Binding a bacterial glutaredoxin with a helical minibinder

The target is a bacterial glutaredoxin: MPETADTKVIVYTTPTCPDCRALKAWLDARGVPFEERDLSDQTVMEEAKARTGVRVAPITLVGEKVFYGTFPSQKPGLAEALGLSKAA

The starting binder has 82 residues: SKEEKIEKIAERIAKKVLKEAKKKGLPPDDTIELALKMVNGEPVEEVLDEDERKNEEAQNEAKNEIMDRVLKAIKEEMKKQS

In silico complex, binder last:
């Protein structure tokens, strides 16, 4: 898999989140590796709040960039930050 | 039952999403987004009891169960096309 050098993707999710499901499915379909962190864990929730100021899933970190909101609202910015538009 | 209603809603949405995706040749990105739009727009109040209707987490749980089933159906159909 080609390196997206210095770009790490972290997704903060909850177990009962349709937008999180769609976001993960989309990342998988595009071949983007990511680390998932579960906001139902209090430690993870505090980490997300400290790093991003946001407590509502899904929260996606792409390097230092923070995306939040619904999957459709995040998708254009995520695609750009990850170089996914027409790069295939 | 609630589970039966969820399953029927998921089947209906999955069939509609797959039919639209096939008709329009939608790529995976657009298919997933369409599925989410349909699931989020689904009125789940009818599958929830009175206490659950006032609980946003319970509403999200119902939609999440629907979404899981819809995404599974989409994934299975895409395997057949590969």
């Amino acid at each position: 898999m080609p390196e997206t050098a210095d770009t790490k993707v972290i997704v903060y999710t909850t177990p009962t989140c349709p937008d999180c499901r769609a976001l993960k499915a989309w990342l998988d379909a595009r071949g983007v590796p990511f680390e998932e962190r579960d906001l139902s864990d209090q430690t993870v929730m505090e980490e997300a709040k400290a790093r991003t100021g946001v407590r509502v899933a899904p929260i996606t970190l792409v390097g230092e960039k923070v995306f939040y909101g619904t999957f459709p609202s995040q998708k254009p910015g995520l695609a750009e930050a990850l170089g996914l538009s027409k790069a295939a | 039952s609630k589970e039966e209603k969820i399953e029927k809603i998921a089947e209906r949405i999955a069939k509609k999403v797959l039919k639209e995706a096939k008709k329009k040749g939608l790529p995976p990105d657009d298919t997933i987004e369409l599925a989410l739009k349909m699931v989020n727009g689904e009125p789940v109040e009818e599958v929830l009891d009175e206490d659950e209707r006032k609980n946003e987490e319970a509403q999200n749980e119902a939609k999440n169960e629907i979404m899981d089933r819809v995404l599974k159906a989409i994934k299975e159909e895409m395997k057949k096309q590969s």

The site comprises the target's helical residues P18, D19, R21, A22, A25, W26, A29, R30, F71, P72 and K75, and its loop residues P15, T16, C17, A87 and A88. The binder faces it with its second and third helices. All structures and binding effects here are computed rather than measured, and may be mistaken. Every swap is in the binder and is made on the running best, initially the starting design.

Do P28Y and E33D damage the interface? In helix 2, P28 has no steady target contact, while E33 lies against the target's P72 and forms a salt bridge with its K75. Yes, binding likely suffers. Y28 reaches the target's A29, but D33 loses the bridge, perhaps because aspartate is too short. Neither swap is isolated, and neither is kept.

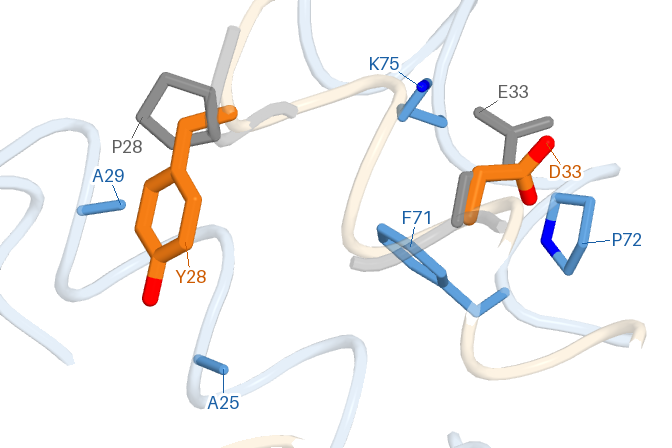
E33D and P28Y near the target's A29, P72 and K75, with old side chains gray, new ones orange and target residues blue. Throughout, dashed lines are the polar contacts of just the one model drawn; a bond that most other predictions lack is treated as absent in the text.

Is a candidate with E61M, E76K and Q81A an improvement? All three lie in helix 3, where only E61 touches the target, at T16. No, it is predicted to be on par, and is set aside. Methionine preserves that contact, which apparently needs no negative charge.

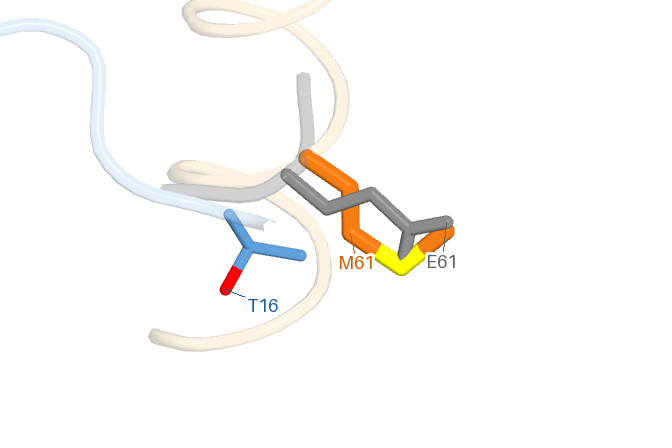
E61M beside the target's T16.

What do I32V, N40F and N64L do to engagement? I32 rests on the target's A22, A25 and W26, and N40 hydrogen-bonds to its D19. N64, in helix 3, contacts the target's P15–P18 stretch and R21, partly through hydrogen bonds. Engagement is probably far weaker, with no reliable bound arrangement. Lost packing at 32 or crowding at 40 or 64 could be responsible.

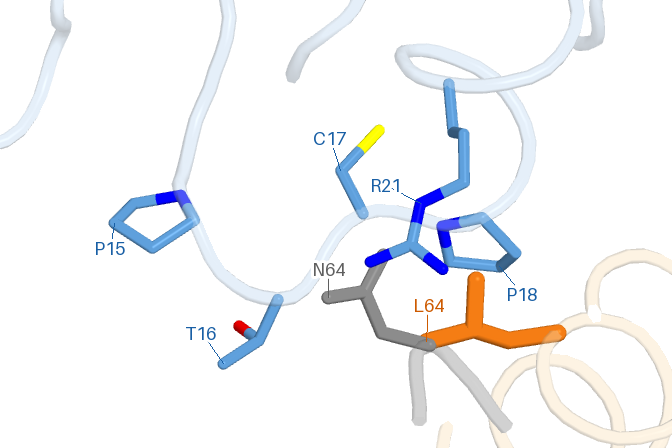
N64L beside the target's P15–P18 and R21.

How does N64A alone affect the favourability of binding? It removes the amide that bonds to the target's R21 and the backbone of P15 and C17. Predicted favourability goes up, making this the running best. A64 touches just the target's T16 and P18, and the binder's M67 shifts from P18 to R21. Alanine suits helices, and may fit here without the cost of stripping water from a polar group.

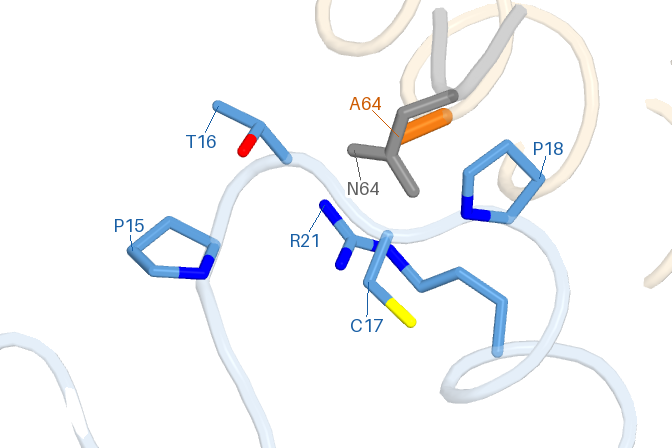
N64A beside the target's P15–P18 and R21.

Would E33Y, L36D and A64S harm the interface? E33 pairs with the target's K75, A64 meets its T16 and P18, and L36, in helix 2, nestles among its P18, D19, A22, F71 and P72. Yes, binding likely suffers severely, and no credible complex emerges. Burying aspartate in a largely nonpolar patch beside an acidic residue is one plausible cause, and losing the salt bridge is another.

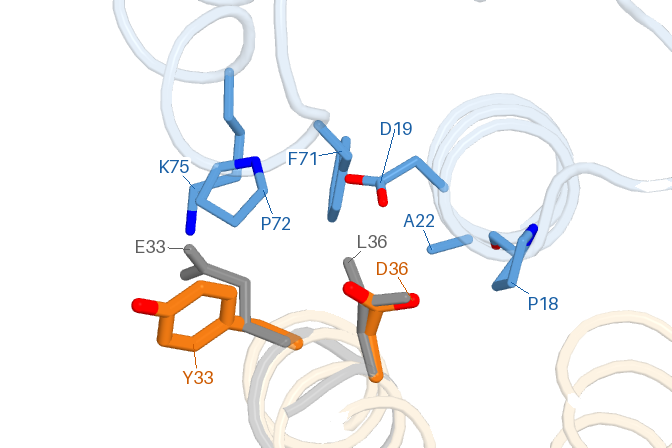
L36D and E33Y, overlaid on the earlier pose, near the target's D19, F71, P72 and K75.

Do L36H and L71T improve on the running best? L36 occupies that same patch, and L71, in helix 3, leans on the target's R21 and A25. No, the prediction is a large step backward, with the binder's placement uncertain. Both swaps trade leucine for something more polar, probably spoiling hydrophobic packing, though their shares cannot be separated.

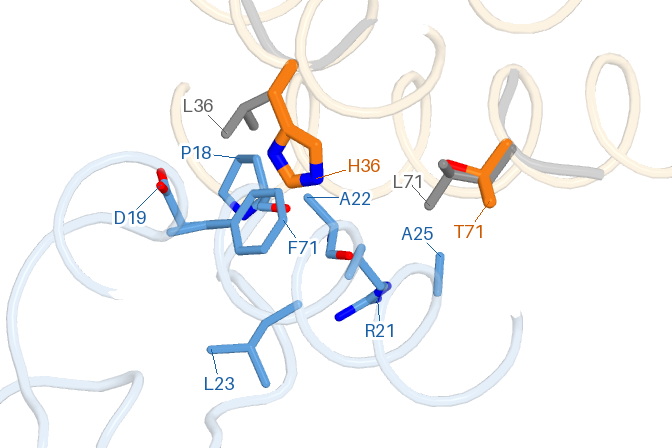
L36H and L71T, overlaid on the earlier pose, near the target's R21, A22, A25 and F71.

What follows from P27S, in the loop before helix 2, where proline grazes the target's A88? Probably no change in engagement, so the running best stands. Serine grazes A88 too. The binder's D30 loses its salt bridge to the target's K75, suggesting that this pairing is dispensable.

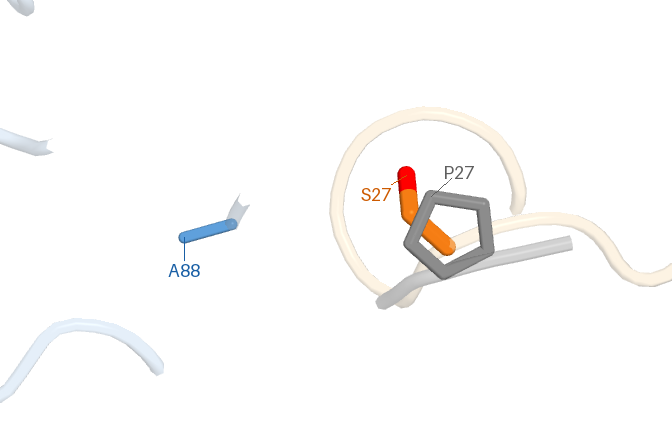
P27S beside the target's A88.

How does binding respond to L36K, A64K and L71Q? The old residues cover the target's patch around A22 and F71, its T16 and P18, and its R21 and A25, respectively. Predicted favourability drops steeply, and the model finds no dependable fit. Long polar side chains probably sit badly in these nonpolar contacts, although no single swap can be blamed.

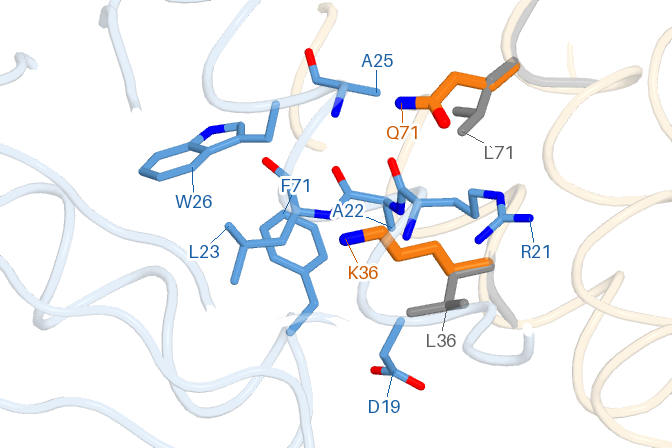
L36K and L71Q, overlaid on the earlier pose, near the target's R21, A22, A25 and F71.

Does D51E, at a loop position with no lasting target contact, damage the interface? No, binding likely holds, but the swap is not adopted. Glutamate keeps the charge and also stays clear of the target. The binder's E57 leaves the target's T16 at no apparent cost.

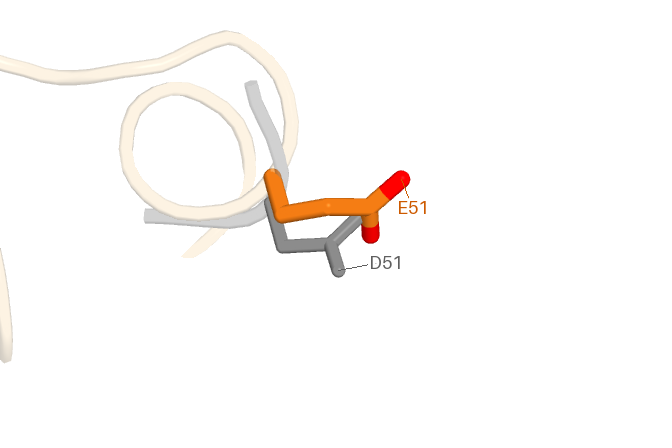
D51E, with no target residue close enough to draw.

Is the E3R and E61R candidate an improvement? E3, in helix 1, is off the interface, while E61 touches the target's T16. Yes, a predicted improvement, and it becomes the running best. R61 still touches T16 and R3 gains no partner, so the contacts do not explain the result.

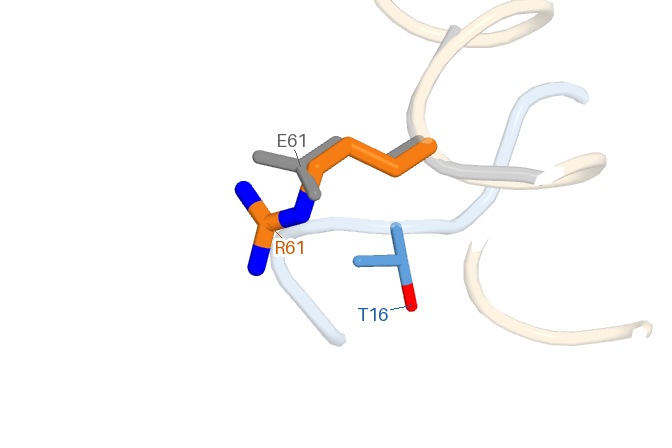
E61R beside the target's T16.

What should we expect from N40K with R61M? N40 now only brushes the target's P18 and D19, and R61 rests on its T16. Probably unchanged engagement, so neither swap is kept. M61 retains T16, and K40 forms a salt bridge with D19. Water may compete well enough to cancel that bridge's benefit.

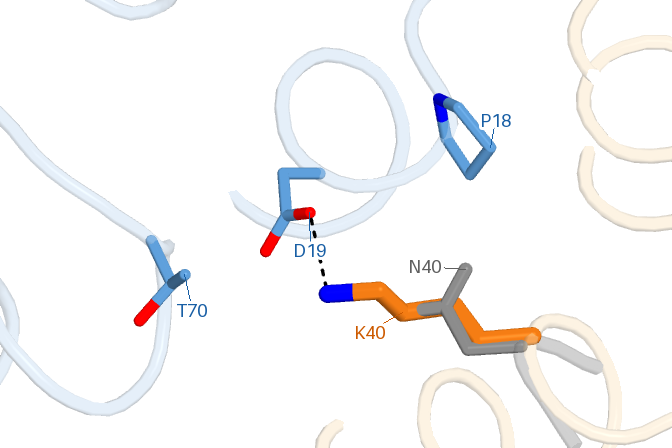
N40K near the target's P18, D19 and T70.

How is favourability affected by K19R, R61M and E65L? The binder's K19, in helix 1, and E65, in helix 3, lack steady target contacts, while R61 meets the target's T16. It is predicted to be unaffected, and the running best stays. M61 adds the target's P15, while the binder's D29 loses a salt bridge to K75, so small changes may offset each other.

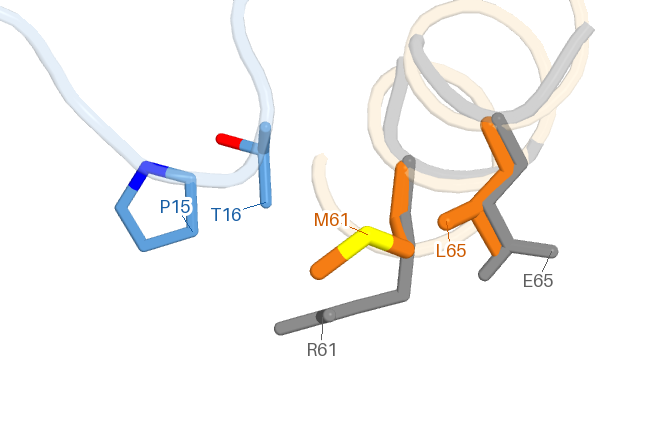
R61M and E65L near the target's P15 and T16.

Do D29N, E33R and D68P hurt the interface? In helix 2, D29 hydrogen-bonds to the target's W26 and pairs with its R30 and K75, and E33 also pairs with K75. In helix 3, D68 pairs with the target's R21. Yes, binding likely suffers greatly, with no trustworthy docked structure. The swaps remove acids facing basic residues, arginine may repel K75, and proline may distort the helix. Any of these could contribute.

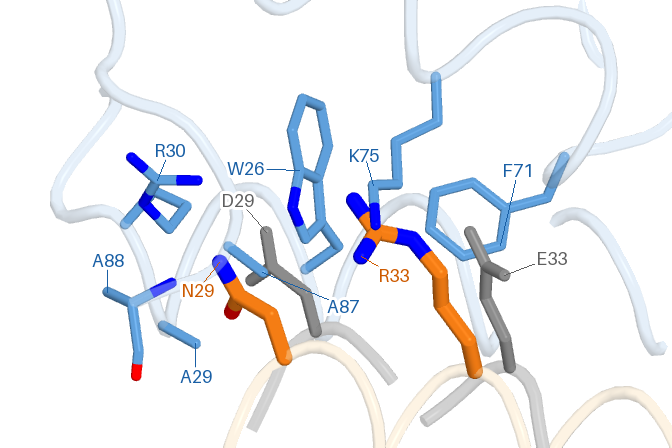
D29N and E33R, overlaid on the earlier pose, near the target's W26, R30 and K75.

Does a candidate with R61M, E65L and K72A beat the running best? Of these helix 3 residues, only R61 steadily touches the target, at T16. No, it is predicted to be level, and is not kept. Again M61 reaches the target's P15 while the binder's D29 loses its bridge to K75. Positions 65 and 72 stay off the interface, which may explain their tolerance.

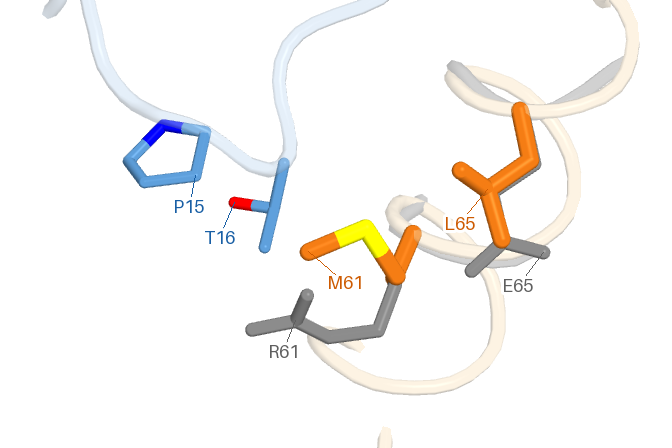
R61M and E65L beside the target's P15 and T16.

What do K19R and P27S mean for engagement, given that neither binder residue now holds a steady target contact? Probably no change, leaving the running best in place. R19 finds no partner, and S27 skims the target's A87, apparently too lightly to matter.

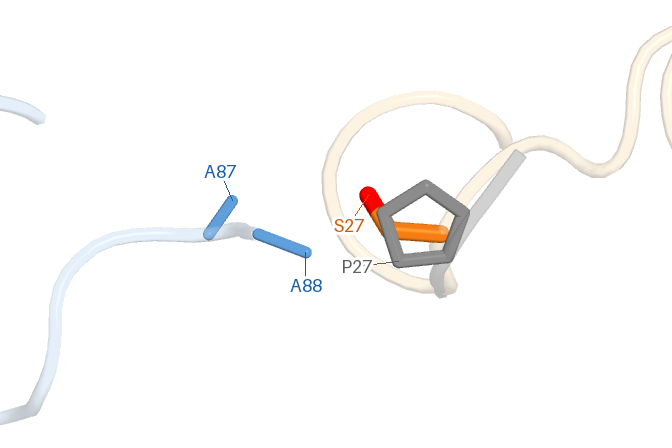
P27S near the target's A87 and A88.

How do P27S, P28I and R61M affect favourability? P27 has no steady partner, P28 skims the target's A88, and R61 lies on its T16. Predicted favourability rises, and all three swaps enter the running best. S27 settles against the target's A87, I28 brushes its A29, R30 and A87, M61 keeps T16, and the binder's I32 gains the target's F71. Replacing both prolines may let helix 2 seat better. P28I is the only swap not tried before, but it may depend on the others.

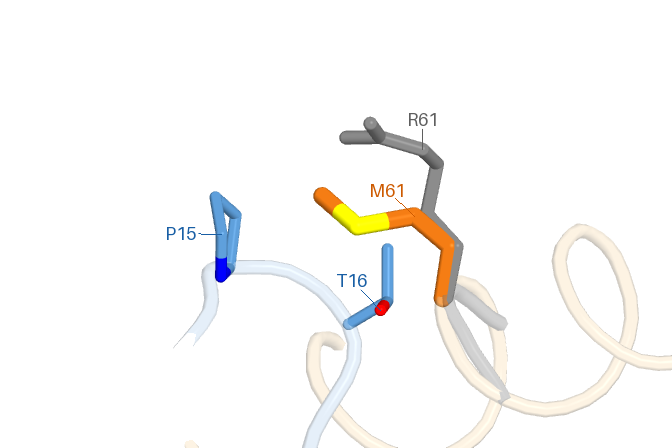
R61M beside the target's P15 and T16.

Does K8R, at a helix 1 position off the interface, do any damage? No, binding likely holds, and the swap is left out. Arginine preserves the charge and likewise makes no steady target contact.

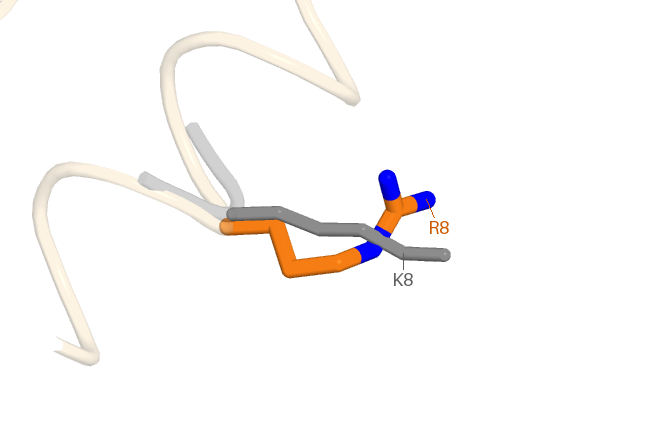
K8R, with no target residue near enough to show.

Is A64N an improvement, given that A64 sits against the target's T16 and P18? No, it is a predicted step backward, and alanine stays. Asparagine regains hydrogen bonds to the target's R21 and P15 backbone, and touches C17. As in the opposite swap, those bonds apparently fail to repay the cost of accommodating the amide.

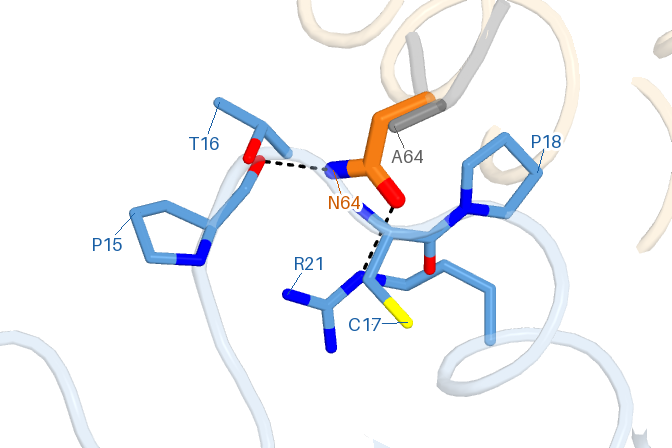
A64N beside the target's P15–P18 and R21.

The best design overall carries E3R, P27S, P28I, E61M and N64A, and is predicted to bind far better than the start: SKREKIEKIAERIAKKVLKEAKKKGLSIDDTIELALKMVNGEPVEEVLDEDERKNEEAQNMAKAEIMDRVLKAIKEEMKKQS

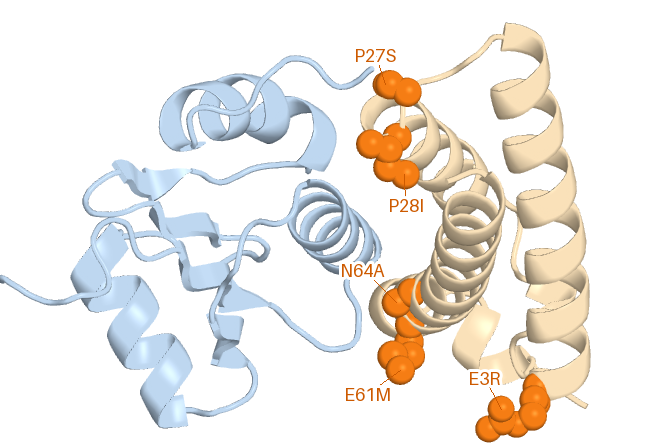
The whole final complex, with the target pale blue, the binder pale orange and side chains that differ from the start as orange spheres.

For this target, the predictions favor a hydrophobic core of binder residues I32, L36, M67 and L71, spread over the target's P18, A22, A25, W26, F71, P72 and the stem of R21. Around it they favor acids, with D29 facing the target's R30 and K75, E33 facing K75, and D68 facing R21. These preferences are inferred from contacts and combined swaps, and M67 is never varied.

The clearest predicted preference is alanine over asparagine at binder position 64, tested alone in both directions. Serine at 27 and isoleucine at 28 are favored in combination with methionine at 61, although that position tolerates charged side chains too. The predictions argue against polar replacements for the core leucines, shortening or removing the interface acids, and proline within helix 3. They also suggest that an added hydrogen bond or salt bridge need not strengthen binding.